Side-chain changes in an antibody Fv against a response regulator

The target is a response regulator transcription factor from the Terrabacteria group.

Target sequence: MAGCRLSPREREVLGLVAEGRTNAEVAALLGISSETVKTHVSRILAKLGVQSRHQAAAWWQRKGPREPDGKEPTAGG

Starting Fv, with heavy and light chains each numbered sequentially: VH: QVQLVQSGAELKKPGSSVKVSCKASGYTSTAYSFNWVKQAPGQGLEWIGRILYYSGTTHYNQDFKDKATLTVDKSTNTAYMELSSLRSEDTAVYYCARTRPKGKTDWGQGTLVTVSS VL: DIQMTQSPSTLSASVGDRVTITCKASENILKELSWYQQKPGKAPKLLIYGASNLYTGVPSRFSGSGSGTDFTLTISSLQPDDFATYYCGQSFDYPWTFGQGTKVEVK

Structure prediction before any mutation:
Amino acid sequence: MAGCRLSPREREVLGLVAEGRTNAEVAALLGISSETVKTHVSRILAKLGVQSRHQAAAWWQRKGPREPDGKEPTAGG
Amino acid sequence: QVQLVQSGAELKKPGSSVKVSCKASGYTSTAYSFNWVKQAPGQGLEWIGRILYYSGTTHYNQDFKDKATLTVDKSTNTAYMELSSLRSEDTAVYYCARTRPKGKTDWGQGTLVTVSS
Amino acid sequence: DIQMTQSPSTLSASVGDRVTITCKASENILKELSWYQQKPGKAPKLLIYGASNLYTGVPSRFSGSGSGTDFTLTISSLQPDDFATYYCGQSFDYPWTFGQGTKVEVK
């Protein structure tokens, strides 16, 4: 459904993508496959209604940094 | 190969806190997370949360967000988990686990925390 | 949360038997499924990562298969060292979740 909230993993992936990391770098950091990262990116694009990871990164810079789990972030990521 | 060595067993009173350590060795990359897992007596495995080593960024299981606090000390390659306001249901073995690329994980030996009056 | 359902809960077997354990995820987790072995008083030990990849030092009698929602761990010829409890676990999304375990015991 367009406009759905990002899952916790999707927010984490998008945050790393917005830092300029490649799918391979994200996969290594999170301990998952590059194919799984690609799947998360595709779901992020669909949920945000954007066409590219560049547009998704721009969305993140505007709305994304707030922690969804209720704890204040210990460091930027 | 990779070793995670956890601090020793703890016997605690209700209402107190405990800080469990997990020291990693044998892996030089910073591209990993420390994860913490609870196993209550006779029960399965329950994920508490993770902390990214390089940034200190955390994500908690909602069930543990008011119980556990995760930190890292990069100078000693050691992760910590502090459990607060201990109660009898916090009695468990607590494991640290470190993710590596491709979904590999390494596990510490576990730390028994016993909470009793 | 992604629920992981293992079966069977308990399995009685003899040395030399072929053992099959299944794990079902409540939603598609691609291949982000691991299998662990745990003996009493010991930490979980990684056997299989990415659904089918054998972890370093794990005997080749262990194998994993599946993707999506249905996964299988197979022990081709059970050895005395293999009597233990086995868990599947997913790392596709937070929180990590585990199956309830399968105890493999002496028949």
């Amino acid at each position: 459904m367009a406009g759905c909230r990002l899952s916790p993993r999707e927010r984490e992936v998008l945050g790393l993508v917005a830092e300029g990391r490649t799918n391979a770098e994200v996969a290594a950091l999170l301990g998952i496959s590059s194919e799984t990262v690609k799947t998360h990116v595709s779901r992020i694009l669909a949920k945000l209604g954007v066409q590219s990871r560049h547009q998704a990164a721009a969305w993140w810079q505007r709305k994304g940094p707030r922690e969804p789990d209720g704890k204040e972030p210990t460091a930027g990521g | 190969q990779v070793q995670l060595v956890q601090s020793g067993a703890e016997l605690k009173k209700p209402g107190s806190s405990v800080k469990v350590s997990c020291k990693a060795s044998g892996y030089t990359s910073t591209a990993y997370s420390f994860n913490w897992v609870k196993q209550a007596p006779g029960q399965g495995l329950e994920w508490i949360g993770r902390i990214l080593y390089y940034s200190g960024t955390t994500h908690y299981n909602q069930d543990f967000k008011d119980k556990a606090t995760l930190t890292v000390d990069k100078s000693t390659n050691t992760a910590y988990m502090e459990l607060s306001s201990l109660r009898s249901e916090d009695t468990a073995v607590y494991y640290c686990a470190r993710t590596r690329p491709k979904g590999k994980t390494d596990w510490g030996q576990g730390t028994l925390v016993t909470v009793s009056s | 949360d992604i629920q992981m359902t293992q079966s069977p809960s308990t399995l009685s077997a003899s040395v030399g038997d072929r053992v099959t354990i299944t794990c079902k995820a409540s939603e598609n987790i691609l291949k982000e499924l691991s299998w662990y072995q745990q003996k009493p008083g010991k930490a979980p030990k990684l056997l299989i990562y990415g659904a089918s990849n054998l972890y370093t030092g794990v005997p080749s009698r262990f194998s994993g298969s599946g993707s999506g929602t249905d996964f299988t761990l197979t022990i081709s010829s059970l050895q005395p060292d293999d009597f233990a409890t086995y868990y599947c676990g997913q790392s596709f999304d937070y929180p990590w979740t585990f199956g309830q375990g399968t105890k493999v015991e002496v028949k």

All structures and binding outcomes here are computational predictions, and none has been measured.

The first design carries heavy Pro101Ile, at a CDR-H3 position that rests against target Ala28. Predicted binding is essentially unchanged, and the starting Fv remains the working design. Isoleucine keeps the Ala28 contact, although the pose shifts and the heavy framework loses hold of target Lys71. Either nonpolar side chain seems able to cover the alanine.

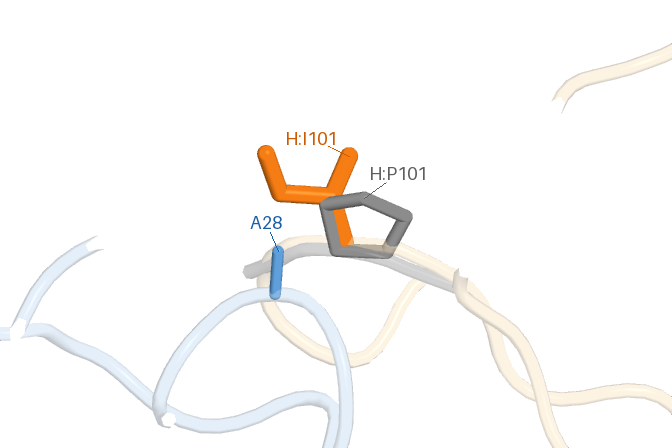
Heavy Pro101Ile beside target Ala28, with the old side chain gray, the new one orange and target residues blue. Only one of the repeated predictions is pictured each time, with dashes for its possible hydrogen bonds; some don't hold up in repeat predictions, and the text doesn't count them.

Heavy Thr57Val/light Tyr94Asp changes a CDR-H2 threonine with no steady contact and a CDR-L3 tyrosine that lies against target Pro8, Arg9 and Glu12, hydrogen bonding to the latter two. The predicted effect is neutral, and neither mutation is kept. Valine grazes the target's tail, while aspartate forms a salt bridge with Arg9 but sits near Glu12. Attraction and repulsion may cancel.

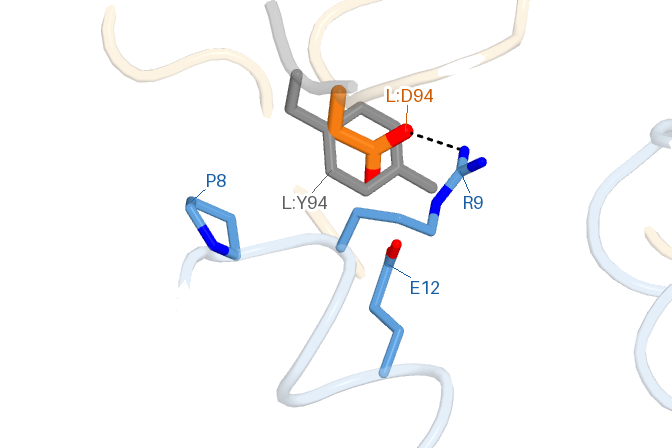
Light Tyr94Asp with target Pro8, Arg9 and Glu12.

Light Phe92Trp enlarges a CDR-L3 ring that packs against target Thr36, His40 and Arg43, while its backbone hydrogen bonds to Arg9 and His40. The mutation is predicted to weaken binding and is dropped. Tryptophan retains these contacts and adds target Thr39, so the local contacts do not explain the result. Farther away, the framework contacts with target Lys71 disappear.

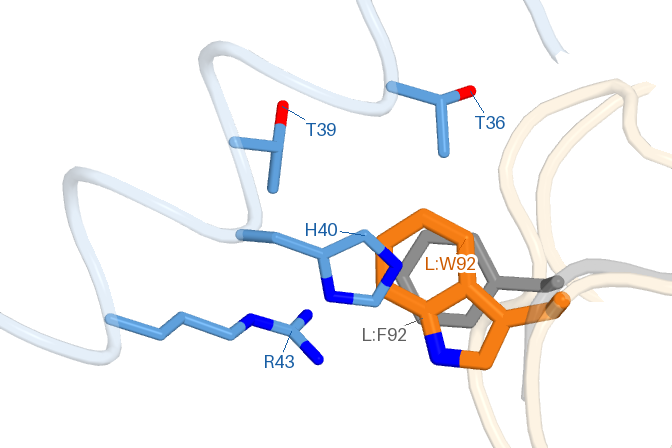
Light Phe92Trp with target Thr36, Thr39, His40 and Arg43.

Light Tyr94Leu removes the ring and hydroxyl that engage target Pro8, Arg9 and Glu12. This design is superior by the score and becomes the working design. Leucine only brushes Arg9, but the pose shifts: heavy Ala31 meets target Glu25, heavy Ser33 bonds to the backbone of target Leu29, and the Lys71 contacts are lost. A smaller, uncharged side chain may let the Fv settle more favorably.

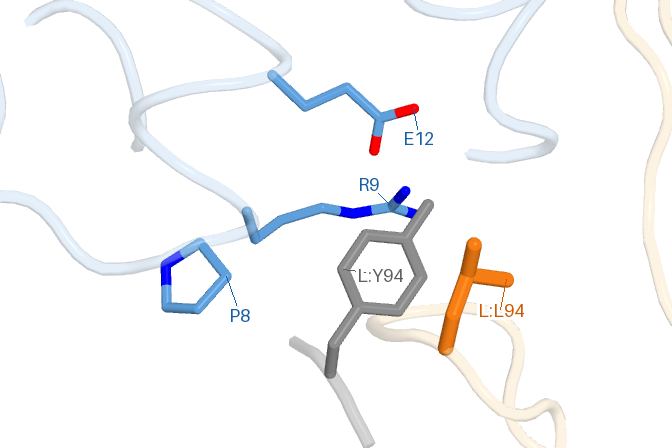
Light Tyr94Leu with target Pro8, Arg9 and Glu12.

In CDR-H1, heavy Tyr32Glu replaces a ring that lightly touches target Ala28 and Leu29. The predicted effect is strongly negative, and the tyrosine stays. Glutamate finds no steady partner, and heavy Tyr54 loses its contacts with target Glu19, Arg21 and Leu29. The ring may support the neighboring loop, and a charge is probably a poor match for this nonpolar patch.

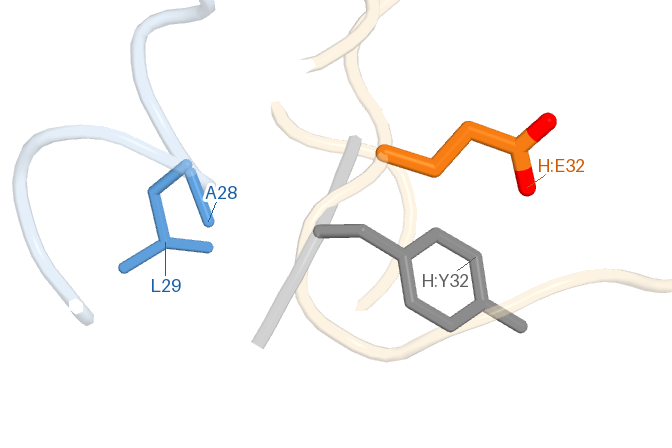
Heavy Tyr32Glu near target Ala28 and Leu29.

Light Leu30Tyr alters a CDR-L1 residue lying against target Thr36 and Thr39. The result is expected to be a much weaker binder and is set aside. Tyrosine reaches only Thr39, and hydrogen bonds to the target backbone at Ala28 and Gly31 are lost, though CDR-L3 gains others. Branched leucine probably fits the two threonines better than a long, flat ring.

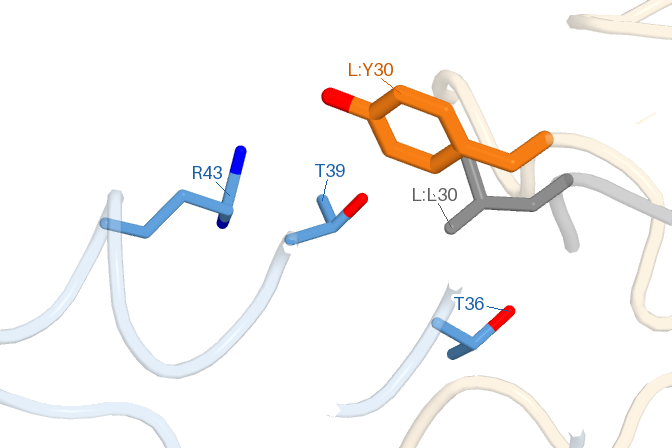
Light Leu30Tyr with target Thr36, Thr39 and Arg43.

Heavy Thr57Asp/light Leu94Tyr changes two residues with only glancing contacts, the threonine to target Thr74 and Gly76 and the leucine to Arg9. The pair is inferior by the score and is not retained. Aspartate makes no steady contact, while tyrosine recovers its packing and hydrogen bonds around Arg9 and Glu12 in a shifted pose. The outcome agrees with the earlier preference for leucine, although the aspartate may contribute.

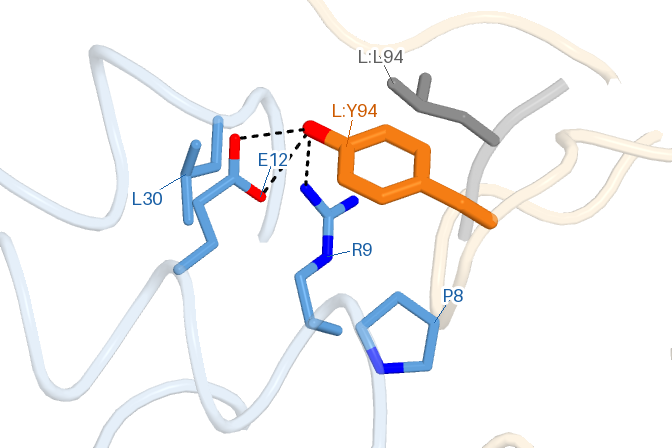
Light Leu94Tyr with target Pro8, Arg9, Glu12 and Leu30.

Heavy Leu52Met lengthens a CDR-H2 side chain in contact with target Leu29. It is predicted to weaken binding, so leucine remains. Methionine touches both Leu29 and target Leu16, but heavy Tyr54 again loses Glu19, Arg21 and Leu29. The extra reach may come at the expense of its neighbor.

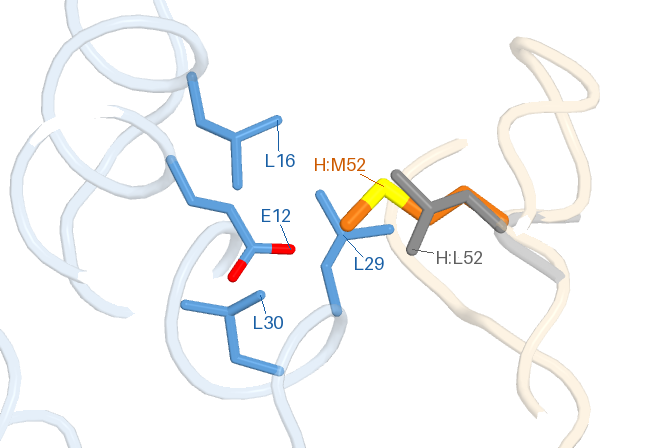
Heavy Leu52Met with target Glu12, Leu16, Leu29 and Leu30.

Light Trp96Leu shrinks a CDR-L3 residue that has no steady target contact. The predicted effect is positive, and the mutation joins light Tyr94Leu in the working design. Leucine itself just grazes target Arg9, but the pose moves. Heavy Pro101 regains target Ala28, and the backbones of heavy Gly103 and light Phe92 bond to target Gly31 and His40, respectively, while some CDR-H1 and CDR-H2 contacts lapse. Removing bulk plausibly lets both CDR3 loops seat better.

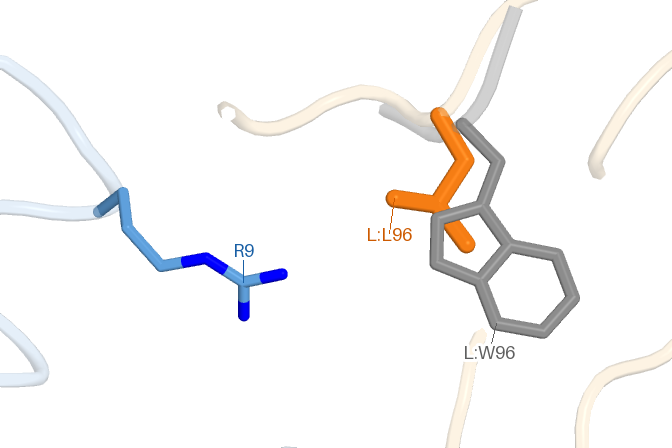
Light Trp96Leu near target Arg9, with the old binder laid onto the new pose.

Heavy Thr99Ile changes a CDR-H3 residue in faint contact with target Gly31. The score is about level, and threonine is retained. Isoleucine packs against the glycine, and heavy Tyr54 and Lys102 pick up target Arg21 and Ser33, respectively. These added contacts apparently count for little.

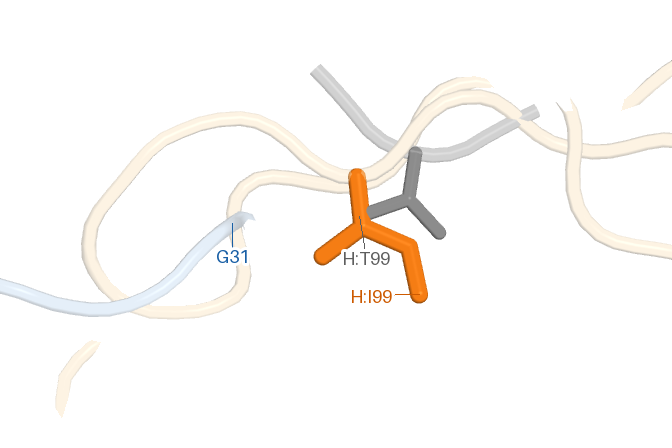
Heavy Thr99Ile beside target Gly31.

Heavy Arg100Leu/light Phe92Trp combines changes to a CDR-H3 arginine that skims target Gly31 and to the ring on Thr36, His40 and Arg43. No clear change in binding is predicted, and the pair is left out. Leucine grazes Ala28 and Gly31, and tryptophan again adds Thr39, but the contacts of heavy Pro101 and Gly103 are lost. Either the leucine or the altered background could explain why tryptophan is tolerated here.

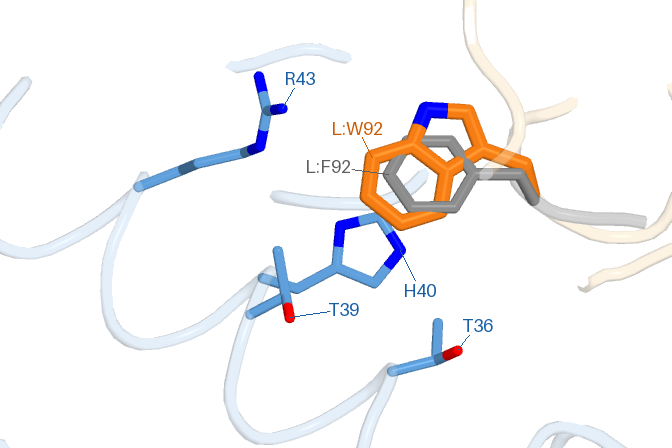
Light Phe92Trp with target Thr36, Thr39, His40 and Arg43.

Heavy Gly103Thr adds a side chain where the CDR-H3 backbone hydrogen bonds to that of target Gly31. The predicted effect is negligible, so glycine stays. Threonine preserves the bond and adds another to the same residue. A polar group gives up water to make such a bond, which may leave little net gain.

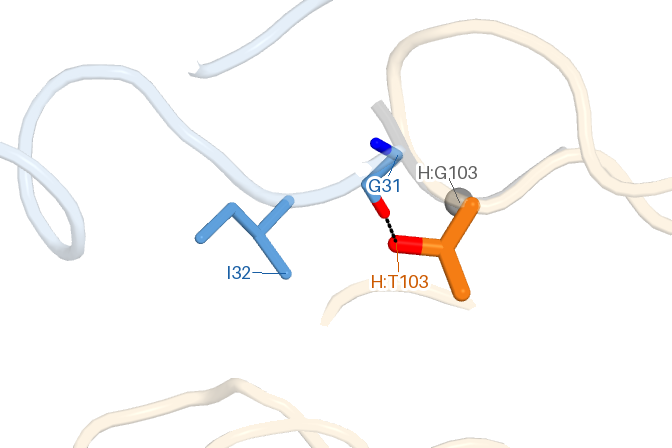
Heavy Gly103Thr with target Gly31 and Ile32.

Heavy Thr57His/light Phe92Gln replaces a threonine without a steady partner and the ring covering target Thr36, His40 and Arg43. This design is far inferior by the score and is discarded. Histidine also finds no partner, and glutamine keeps only the backbone bond to His40. Lost aromatic packing is the likely cause, though the two mutations are not tested separately.

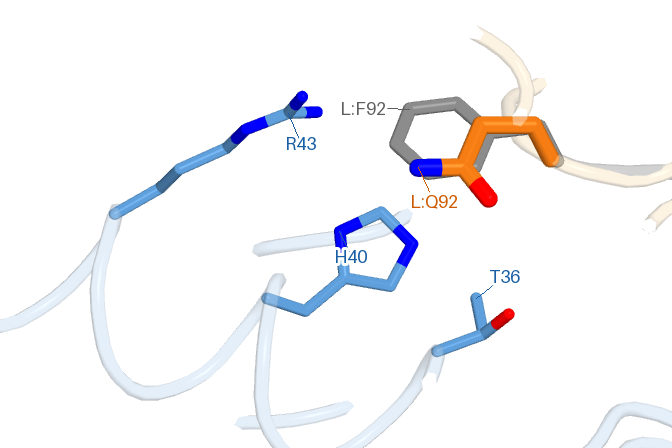
Light Phe92Gln with target Thr36, His40 and Arg43.

Heavy His59Tyr/light Leu94Lys changes a CDR-H2 histidine resting on target Glu12 and a leucine that now rests on Pro8. The pair is predicted to weaken binding greatly and is not adopted. Both new residues pack against Glu12, and lysine keeps Pro8 but forms no salt bridge. The pose shifts, breaking the heavy Gly103 bond to target Gly31 and the light Phe92 contact with target Arg43. Crowding, or positive charge near target Arg9, could be responsible.

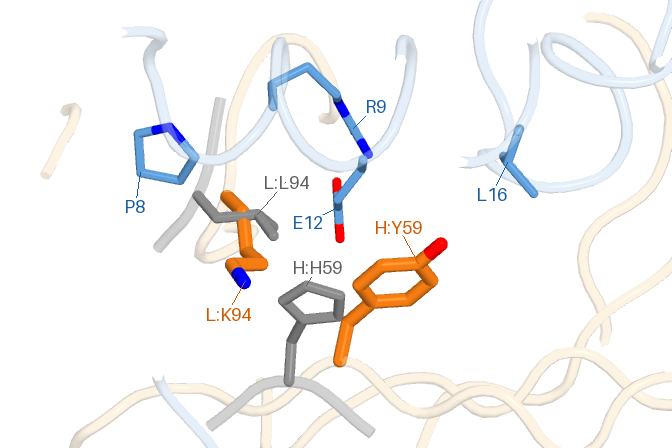
Light Leu94Lys and heavy His59Tyr with target Pro8, Arg9, Glu12 and Leu16.

Light Glu32Leu removes a CDR-L1 carboxylate. The glutamate packs against target Ile32 and Thr36 and hydrogen bonds to Thr36 and to both the backbone and side chain of Ser33. The predicted effect is severely negative, and glutamate is kept. The complex can no longer be modelled with confidence. Leucine cannot accept those hydrogen bonds, which probably anchor the Fv.

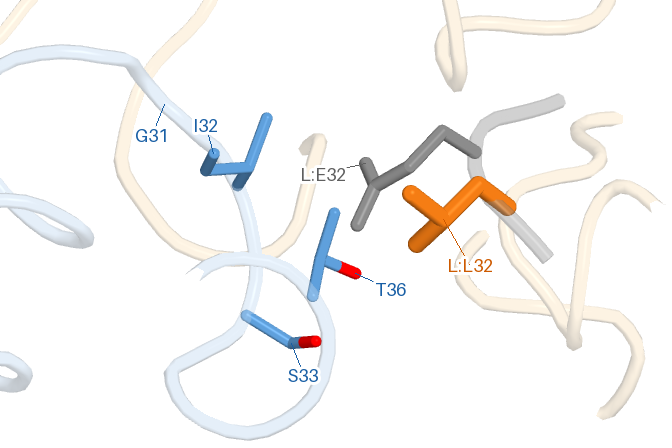
Light Glu32Leu with target Gly31, Ile32, Ser33 and Thr36.

Heavy Arg50Lys/Tyr54Lys changes two CDR-H2 residues. The arginine forms a salt bridge with target Glu12 while lying near Arg9, and the tyrosine packs against Leu29. The design is expected to be a stronger binder, and both mutations are kept. Heavy Lys50 preserves the salt bridge, still near Arg9, whereas heavy Lys54 gives up Leu29 and approaches the like charge of target Arg21. These contacts do not explain the gain, and neither mutation can be credited alone.

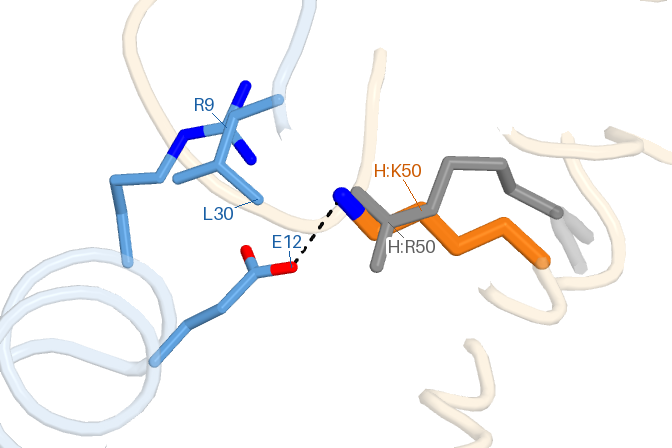
Heavy Arg50Lys with target Arg9, Glu12 and Leu30.

The best design overall is heavy Arg50Lys/Tyr54Lys with light Tyr94Leu/Trp96Leu. It is far superior to the starting Fv by the score, and its interface is predicted with confidence.

Its sequence is: VH: QVQLVQSGAELKKPGSSVKVSCKASGYTSTAYSFNWVKQAPGQGLEWIGKILYKSGTTHYNQDFKDKATLTVDKSTNTAYMELSSLRSEDTAVYYCARTRPKGKTDWGQGTLVTVSS VL: DIQMTQSPSTLSASVGDRVTITCKASENILKELSWYQQKPGKAPKLLIYGASNLYTGVPSRFSGSGSGTDFTLTISSLQPDDFATYYCGQSFDLPLTFGQGTKVEVK

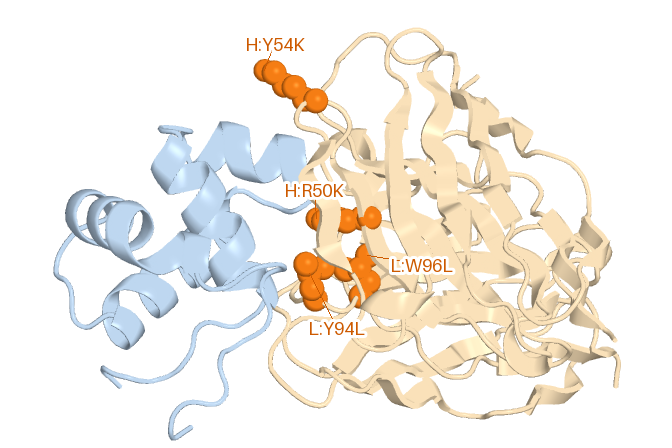
The final complex, with the target pale blue, the binder pale orange and side chains that differ from the start as orange spheres.

Against this target, the predictions favor a light chain that grips the surface from Ser33 to Arg43. That means a hydrogen-bond acceptor, glutamate, at light 32 for target Ser33 and Thr36, a branched aliphatic residue at light 30 for Thr36 and Thr39, and an aromatic ring, preferably phenylalanine, at light 92 for His40 and Arg43. Light Ser91 to Asp93 add hydrogen bonds to target Ser7 and Arg9, and leucine is preferred to large rings at light 94 and 96.

On the heavy chain, the favored design pairs a positive charge at position 50 with target Glu12, a nonpolar residue at 101 with Ala28, and the backbone at 103 with Gly31. The predictions argue against losing the light 32 carboxylate, placing tyrosine at light 30, glutamate at heavy 32 or methionine at heavy 52, and, less certainly, glutamine at light 92 or lysine at light 94. They reward keeping the anchoring contacts and trimming bulk in CDR-L3 more than simply adding contacts.